Student: The target is a bacteriocin immunity protein from Lactobacillales. What is its site like?

Tutor: It is mostly helical, with a few loop residues, and mixes nonpolar side chains with polar and positively charged ones. All structures and binding effects discussed here are predictions, not measurements.

Student: The target's sequence is: MMESQKAEEMMDQISQAYGDKEIQELPEVQKFLLVNAQLLEKTEACGLVATKICKEIALYAFSHQRSFPKALGELHSQLKHEAMKYDATAMAAILLPVWF

The starting design, a 93-residue minibinder, is: MSPSELLEELKRKVKEVMKVVSPENAKIIKRALRRLEKAVKKYENDESYKDPIKVLMHDLANFVYGVAKADGKDPEFAESLAKEIMKLVEEND

Folding the sequences together gives this model.
């Protein structure tokens, strides 16, 4: 129940970023948002999805600093605390490629 | 606080976490911190890079927290230090 409500809110947040004019010009970003929206729809695994999206946003920040969309920063801010609630071992493993 | 000033405060706190985790995890955290340092120094004083730097600082804090919490050596103490790091980043967001 509460998890389902969080999943609906998170889906709205992903959809808002997906519809952003700047992000619509960025196929790489659209792709990881769509993949993770589909995962969220199938699983409602909010912590996992938030962690995966925050990972992809950080990788993008390393690679595309000059053209970083404001909507990605907003999405990261919306999801970062849910990512923090995720299992520590799994979260560290998912984030490891950002830093190594 | 400027990105450079925040980075120096972050480095000091992260180094305290490194003292209380396993040598393997300390090495991982140290390498992550070095990568963040390079990114911040490359882009400091350029307002257009504010958002990507902010993302990277938050993600480093989350990474250090995840590593520290999963570490078995002194997990409650390591977790407490990592939460201070998260608070630092949030307060300067």

Each mutant is built from and compared with the best design so far, the template. In that starting binder, helix 3's Asp59 rests against target Ala58 and hydrogen-bonds to target His76. How does the swap D59S affect recognition?

Tutor: Predicted recognition improves, and this mutant becomes the template. Ser59 only grazes target Ala58, Leu95, Val98 and Trp99. A small, neutral side chain probably suits these nonpolar surroundings better than a carboxylate, which is costly to take out of water.

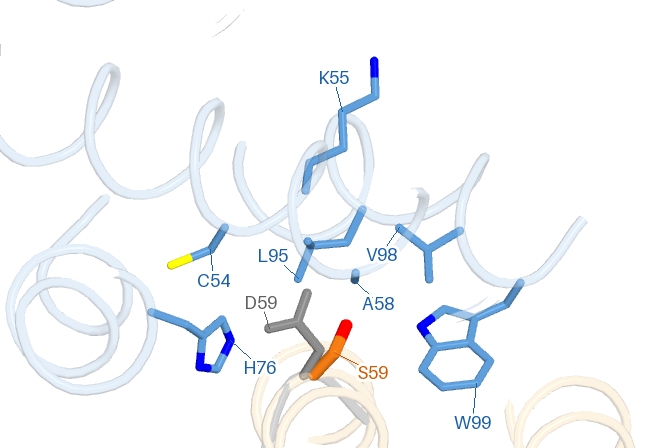
D59S is shown near target Ala58, His76 and Trp99, with the old side chain gray, the new one orange and target residues blue. Only one of the repeated predictions is pictured each time, with dashes for its possible hydrogen bonds; the text follows the consensus of the predictions, so the two can differ.

Student: Binder Lys42, in helix 2, has no lasting contact with the target. True or false: with K42E, the binder no longer binds as well as the template.

Tutor: False; it is predicted to bind just as well. Glu42 also lacks a steady partner, which may be why reversing the charge matters little. The template keeps lysine.

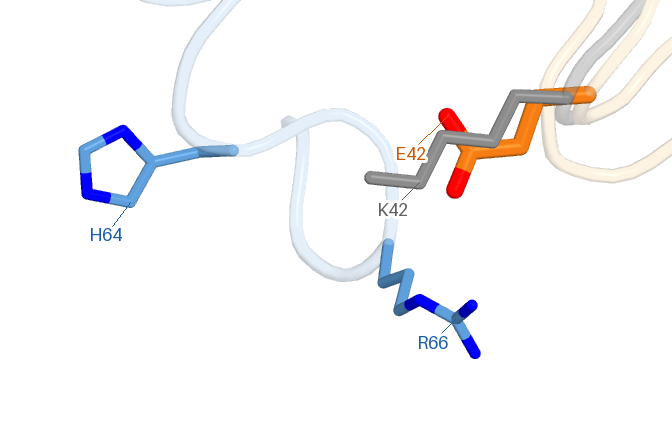
K42E is shown with target His64 and Arg66.

Student: Binder Leu60, in helix 3, lies against target Trp99. Does the L60R mutant bind more tightly or more loosely?

Tutor: Far more loosely, by prediction, so the swap is dropped. No reliable bound arrangement emerges, leaving no new contacts to interpret. Arginine's long, positively charged side chain may be hard to accommodate beside that ring.

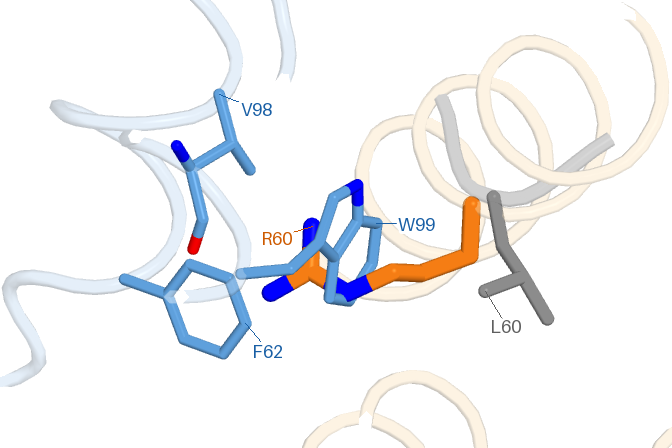
L60R is overlaid on the template's pose beside target Phe62, Val98 and Trp99.

Student: In this template, binder Tyr49 touches target His64, while binder Ser59 brushes target Ala58, Leu95, Val98 and Trp99. Would Y49R with S59Y make binding weaker or stronger?

Tutor: Much weaker in the prediction, and neither is kept. Arg49 contacts target Arg66 and hydrogen-bonds to its backbone. Tyr59 presses on serine's former neighbours and target Lys55, and hydrogen-bonds to the target's Leu95 backbone. However, binder Leu36 loses target Trp99, and binder Phe63 loses target Ala92. The tyrosine may wedge the surfaces apart, though either swap could be responsible.

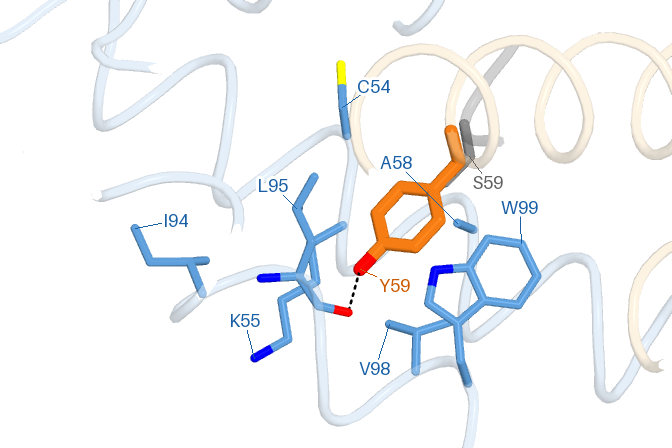
S59Y is shown among target Lys55, Ala58, Leu95, Val98 and Trp99.

Student: Binder Ile28, in helix 2, sits against target Phe100. What does I28M do to recognition?

Tutor: Predicted recognition looks essentially the same, so the template stands. Met28 still meets Phe100, and binder Asn62 and Tyr65 pick up target Met91 and Ala88, respectively. Either nonpolar side chain seems adequate beside the phenyl ring.

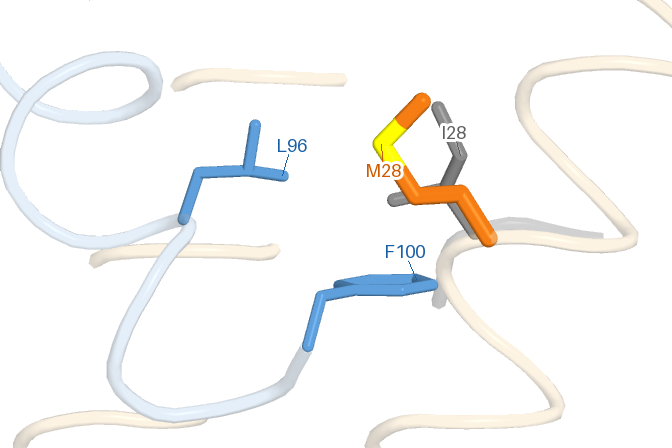
I28M is shown beside target Leu96 and Phe100.

Student: In binder helix 3, Pro52 contacts target Ala61 and Phe68, and Ser59 skims the patch around target Trp99. True or false: P52I with S59L binds less well than the template.

Tutor: True, predicted binding is far poorer, and both are discarded. The mutant finds no dependable placement on the target. Larger side chains may crowd the interface, or losing proline may alter the early part of the helix.

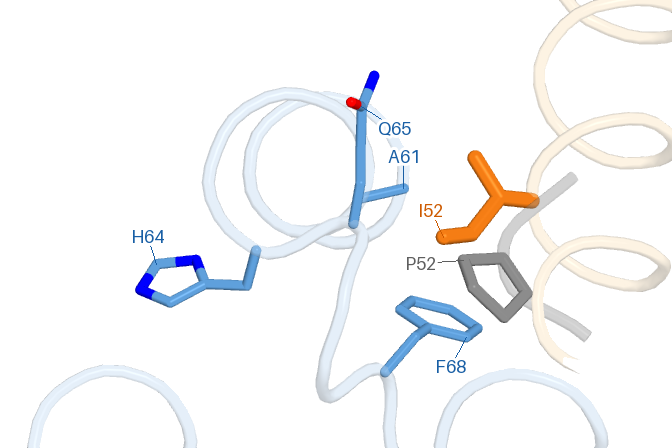
P52I is shown with target Ala61, Gln65 and Phe68.

Student: P52V with S59M replaces the same binder residues, the proline against target Ala61 and Phe68 and the serine near target Trp99. Is binding tighter or looser?

Tutor: Much looser, as modelled, again without a trustworthy complex, so the template stays. Every mutant with a bulky residue at binder position 59 fares badly, suggesting limited room. Each carries a second swap, however, so that remains an inference.

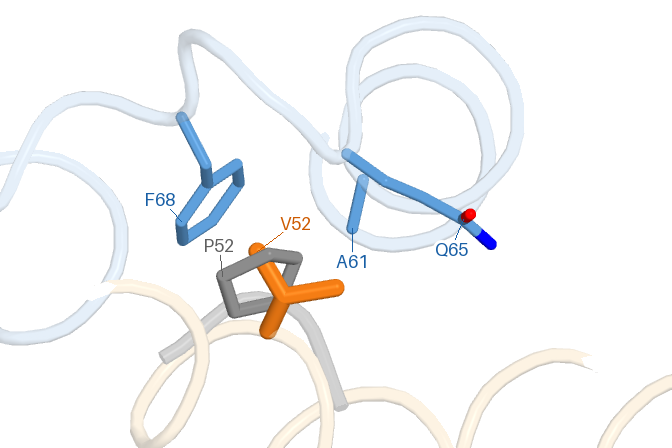
P52V is shown near target Ala61, Gln65 and Phe68.

Student: Binder Ala32, in helix 2, touches target Trp99, and binder Tyr65, in helix 3, covers target Met84 and Met91. Would A32W with Y65R bind more weakly or more strongly?

Tutor: Far more weakly, the prediction says, and neither carries forward. Trp32 still meets Trp99, while Arg65 retains both methionines and hydrogen-bonds to the Met84 backbone. But binder Arg31 loses target Phe100, and binder Arg35 loses both target Trp99 and its hydrogen bond to the target's Val98 backbone. The bulky tryptophan may displace helix 2, although its effect is not isolated.

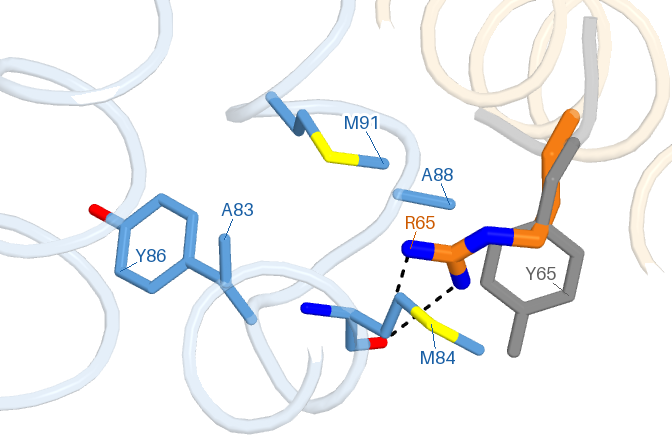
Y65R is shown beside target Met84, Ala88 and Met91.

Student: Binder Arg35 lies along target Phe62 and Trp99 while making that bond to Val98. How does R35Y affect recognition?

Tutor: Predicted recognition suffers greatly, so the swap is rejected. Tyr35 keeps Trp99 but loses Phe62 and the hydrogen bond. This spot probably needs a flexible chain that can run past the rings and deliver a donor to the backbone carbonyl.

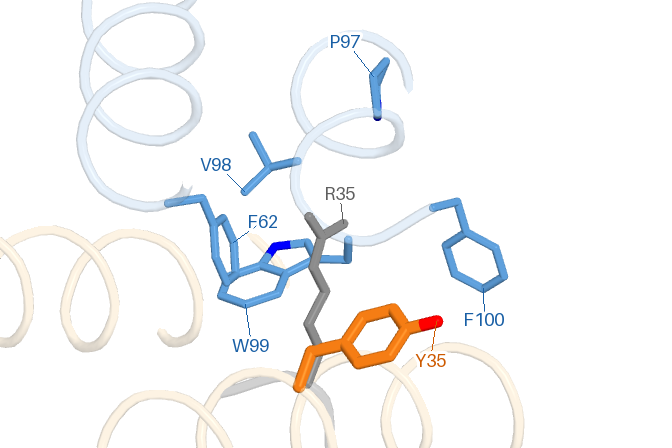
R35Y is shown with target Phe62, Val98 and Trp99.

Student: Binder Tyr65 rests on target Met84 and Met91. True or false: Y65L alone weakens binding.

Tutor: False; computed binding is about as good, and the template is unchanged. Leu65 makes only glancing contact with Met84, which suggests that the tyrosine's broader coverage is dispensable in this template.

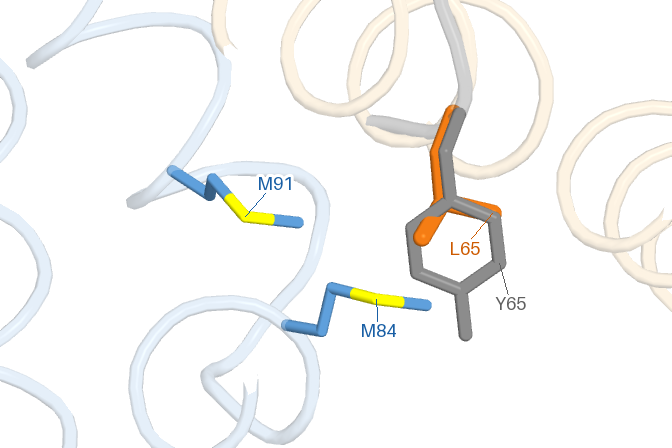
Y65L is shown beside target Met84 and Met91.

Student: In binder helix 2, Ala39 just reaches target Phe62, and Tyr43 leans on target His64. Does A39Q with Y43H bind more tightly or more loosely?

Tutor: Neither; it is expected to bind about as well, and the pair is not adopted. Gln39 makes fuller contact with Phe62, while His43 has no stable target partner. A gain may offset a loss, or both positions may matter little.

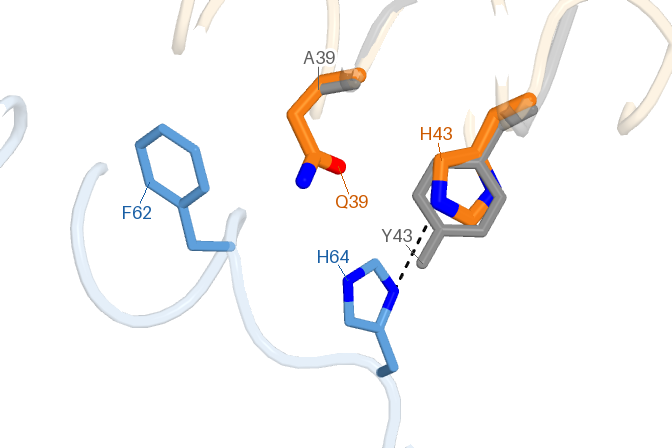
Y43H and A39Q are shown with target Phe62 and His64.

Student: Binder Arg31, in helix 2, contacts target Phe100. Binder Glu90, in helix 4, touches and hydrogen-bonds to target His81. Would R31Y with E90W make binding weaker or stronger?

Tutor: Probably neither; the predictions are roughly equal, so the template stands. Tyr31 keeps Phe100, and Trp90 spreads over target Lys80, His81 and Met84 without the hydrogen bond. Binder Arg35 adds a bond to the target's Trp99 backbone, and binder Asn62 meets target Met91. The added contacts may merely compensate for what is lost.

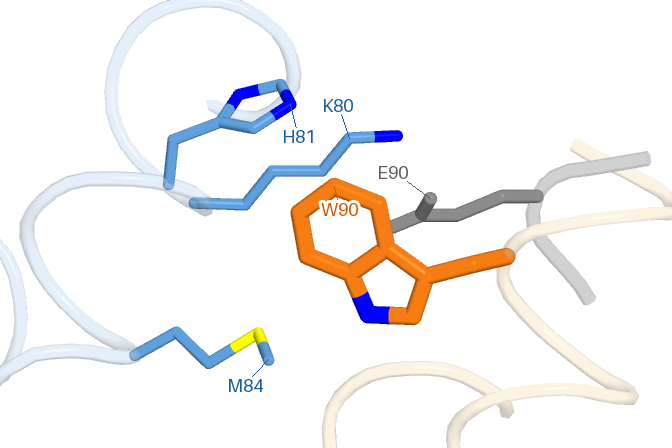
E90W is shown near target Lys80, His81 and Met84.

Student: Binder His58, in helix 3, touches target His76 and Lys80 and hydrogen-bonds to that lysine. Asp93, at the binder's tail, forms a salt bridge with the same lysine. What do H58S and D93S together do to recognition?

Tutor: Recognition improves in the prediction, and both enter the template. Ser58 hydrogen-bonds to Lys80, while Ser93 has no persistent target contact. Binder Asp51 gains a salt bridge with target Lys70, and binder Val55 loses target Ala58. Trimming these side chains may let the binder settle more favorably, but neither swap can be credited alone.

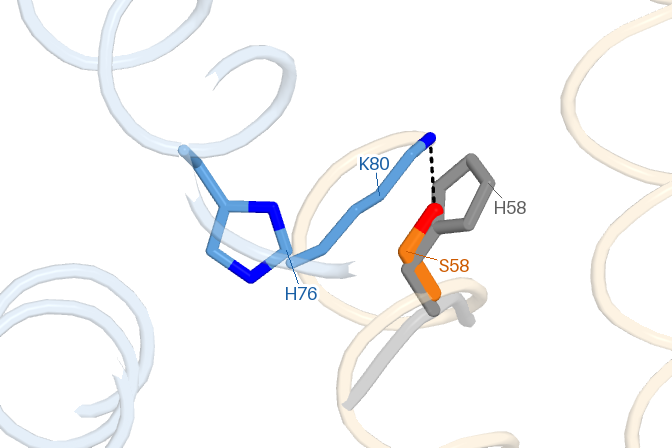
H58S is shown with target His76 and Lys80.

Student: Binder Arg35 still contacts target Phe62, Trp99 and the Val98 backbone. Binder Asn62, in helix 3, lightly brushes target Lys80, Ala83, Met84, Met91 and Leu95. True or false: R35K with N62L binds less well than the template.

Tutor: False; it is predicted to bind better, and becomes the template. Lys35 reproduces arginine's contacts, while Leu62 nestles among target Cys54, Ala83, Met84, Met91 and Leu95. Binder Ser59 gains a hydrogen bond to target His76, binder Tyr65 gains one to the target's Met84 backbone, and binder Lys83 reaches that methionine. Binder Leu36 and Phe63 lose their packing against target Trp99 and Ala92, respectively. Filling a greasy pocket with leucine instead of a polar amide is a plausible explanation, though this pair alone cannot establish it.

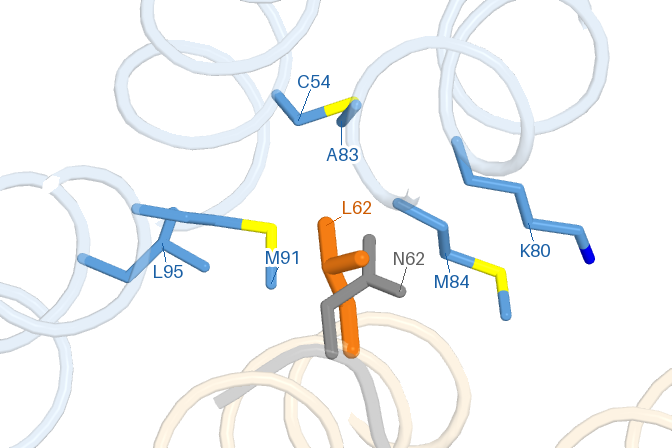
N62L is shown among target Cys54, Ala83, Met84, Met91 and Leu95.

Student: Binder Leu60 still lies against target Trp99. Does L60E make binding tighter or looser?

Tutor: Neither; modelled binding is about the same, and leucine stays. Glu60 also touches Trp99, perhaps through its methylene groups. The trouble with L60R therefore seems to involve arginine's size or positive charge rather than a strict need for leucine, although the templates differ.

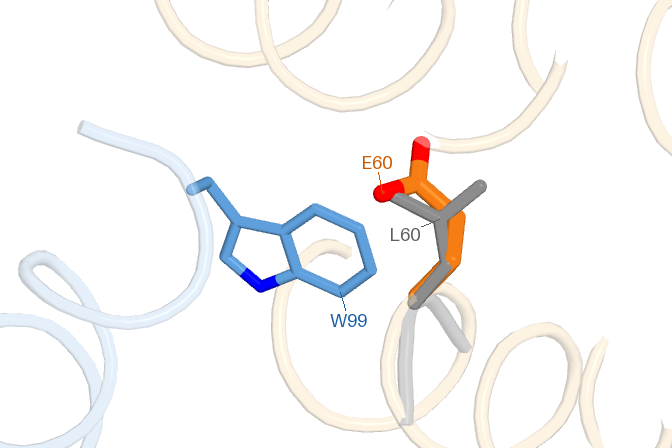
L60E is shown beside target Trp99.

Student: Binder Leu36, in helix 2, grazes target Trp99, and binder Leu56, in helix 3, sits on target Ala58, Ala61 and Phe62. Would L36F with L56I bind more weakly or more strongly?

Tutor: Probably neither; predicted strength is roughly equal, so both are left out. Phe36 still hardly reaches Trp99, and Ile56 trades Ala58 for Trp99. Binder Val55 gains target Ala61, but binder Tyr49 loses its hydrogen bond to target Arg66, and the recently gained links from binder Tyr65 and Lys83 to target Met84 disappear. These nonpolar replacements seem to redistribute contacts without a net benefit.

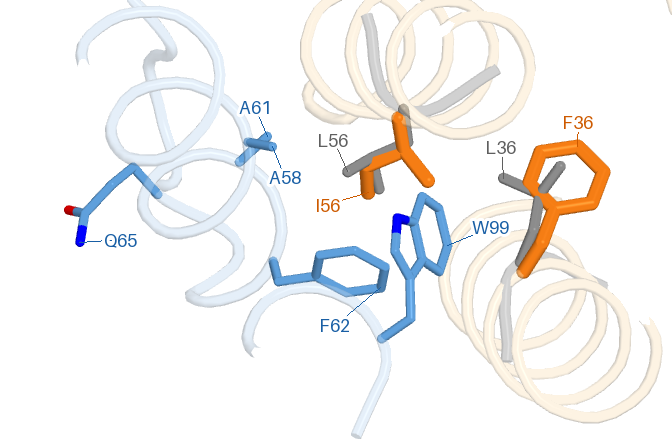
L56I and L36F are shown with target Ala58, Ala61, Phe62 and Trp99.

Student: Binder Lys35 lies against target Phe62 and Trp99 and hydrogen-bonds to the target's Val98 backbone. How does K35R affect recognition?

Tutor: Predicted recognition is essentially unchanged, so lysine stays. Arg35 makes the same contacts, and binder Met86 gains target Lys80. Since lysine and arginine appear interchangeable here, the earlier improvement most likely comes from N62L.

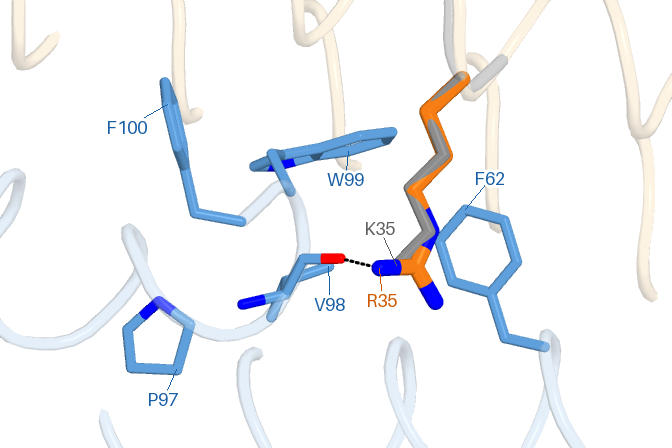
K35R is shown near target Phe62, Val98 and Trp99.

Student: Which design comes out best overall?

Tutor: The one carrying R35K, H58S, D59S, N62L and D93S. It is predicted to bind far better than the start, with a confidently modelled interface. Its sequence is: MSPSELLEELKRKVKEVMKVVSPENAKIIKRALRKLEKAVKKYENDESYKDPIKVLMSSLALFVYGVAKADGKDPEFAESLAKEIMKLVEENS

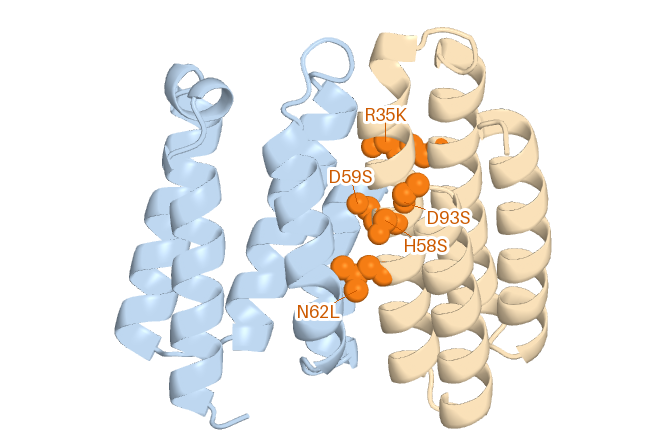
The whole final complex is shown with the target pale blue, the binder pale orange and the side chains that differ from the start as orange spheres.

Student: What does this target want from a binder?

Tutor: The predictions favor leucine at binder position 62, filling the nonpolar pocket around target Met84, Met91 and Leu95. They favor small, neutral serine at binder position 59, near target His76, and lysine or arginine at binder position 35, reaching past target Phe62 and Trp99 to the Val98 backbone. Serines at binder positions 58 and 93 are favored as a pair.

Around these, binder Ala32, Leu60 and Phe63 surround target Trp99, binder Pro52 and Val55 meet target Phe68, and binder Leu56 covers target Ala58, Ala61 and Phe62. Binder Asp46, Asp51 and Glu90 form modelled salt bridges with target Arg66, Lys70 and Lys80, respectively, though their individual worth is unknown.

The predictions argue against tyrosine at binder position 35 and arginine at 60. Less certainly, because those swaps come in pairs, they discourage bulk at 59 or 32 and replacing Pro52. They favor matching each side chain's size and polarity to its surroundings over simply adding contacts.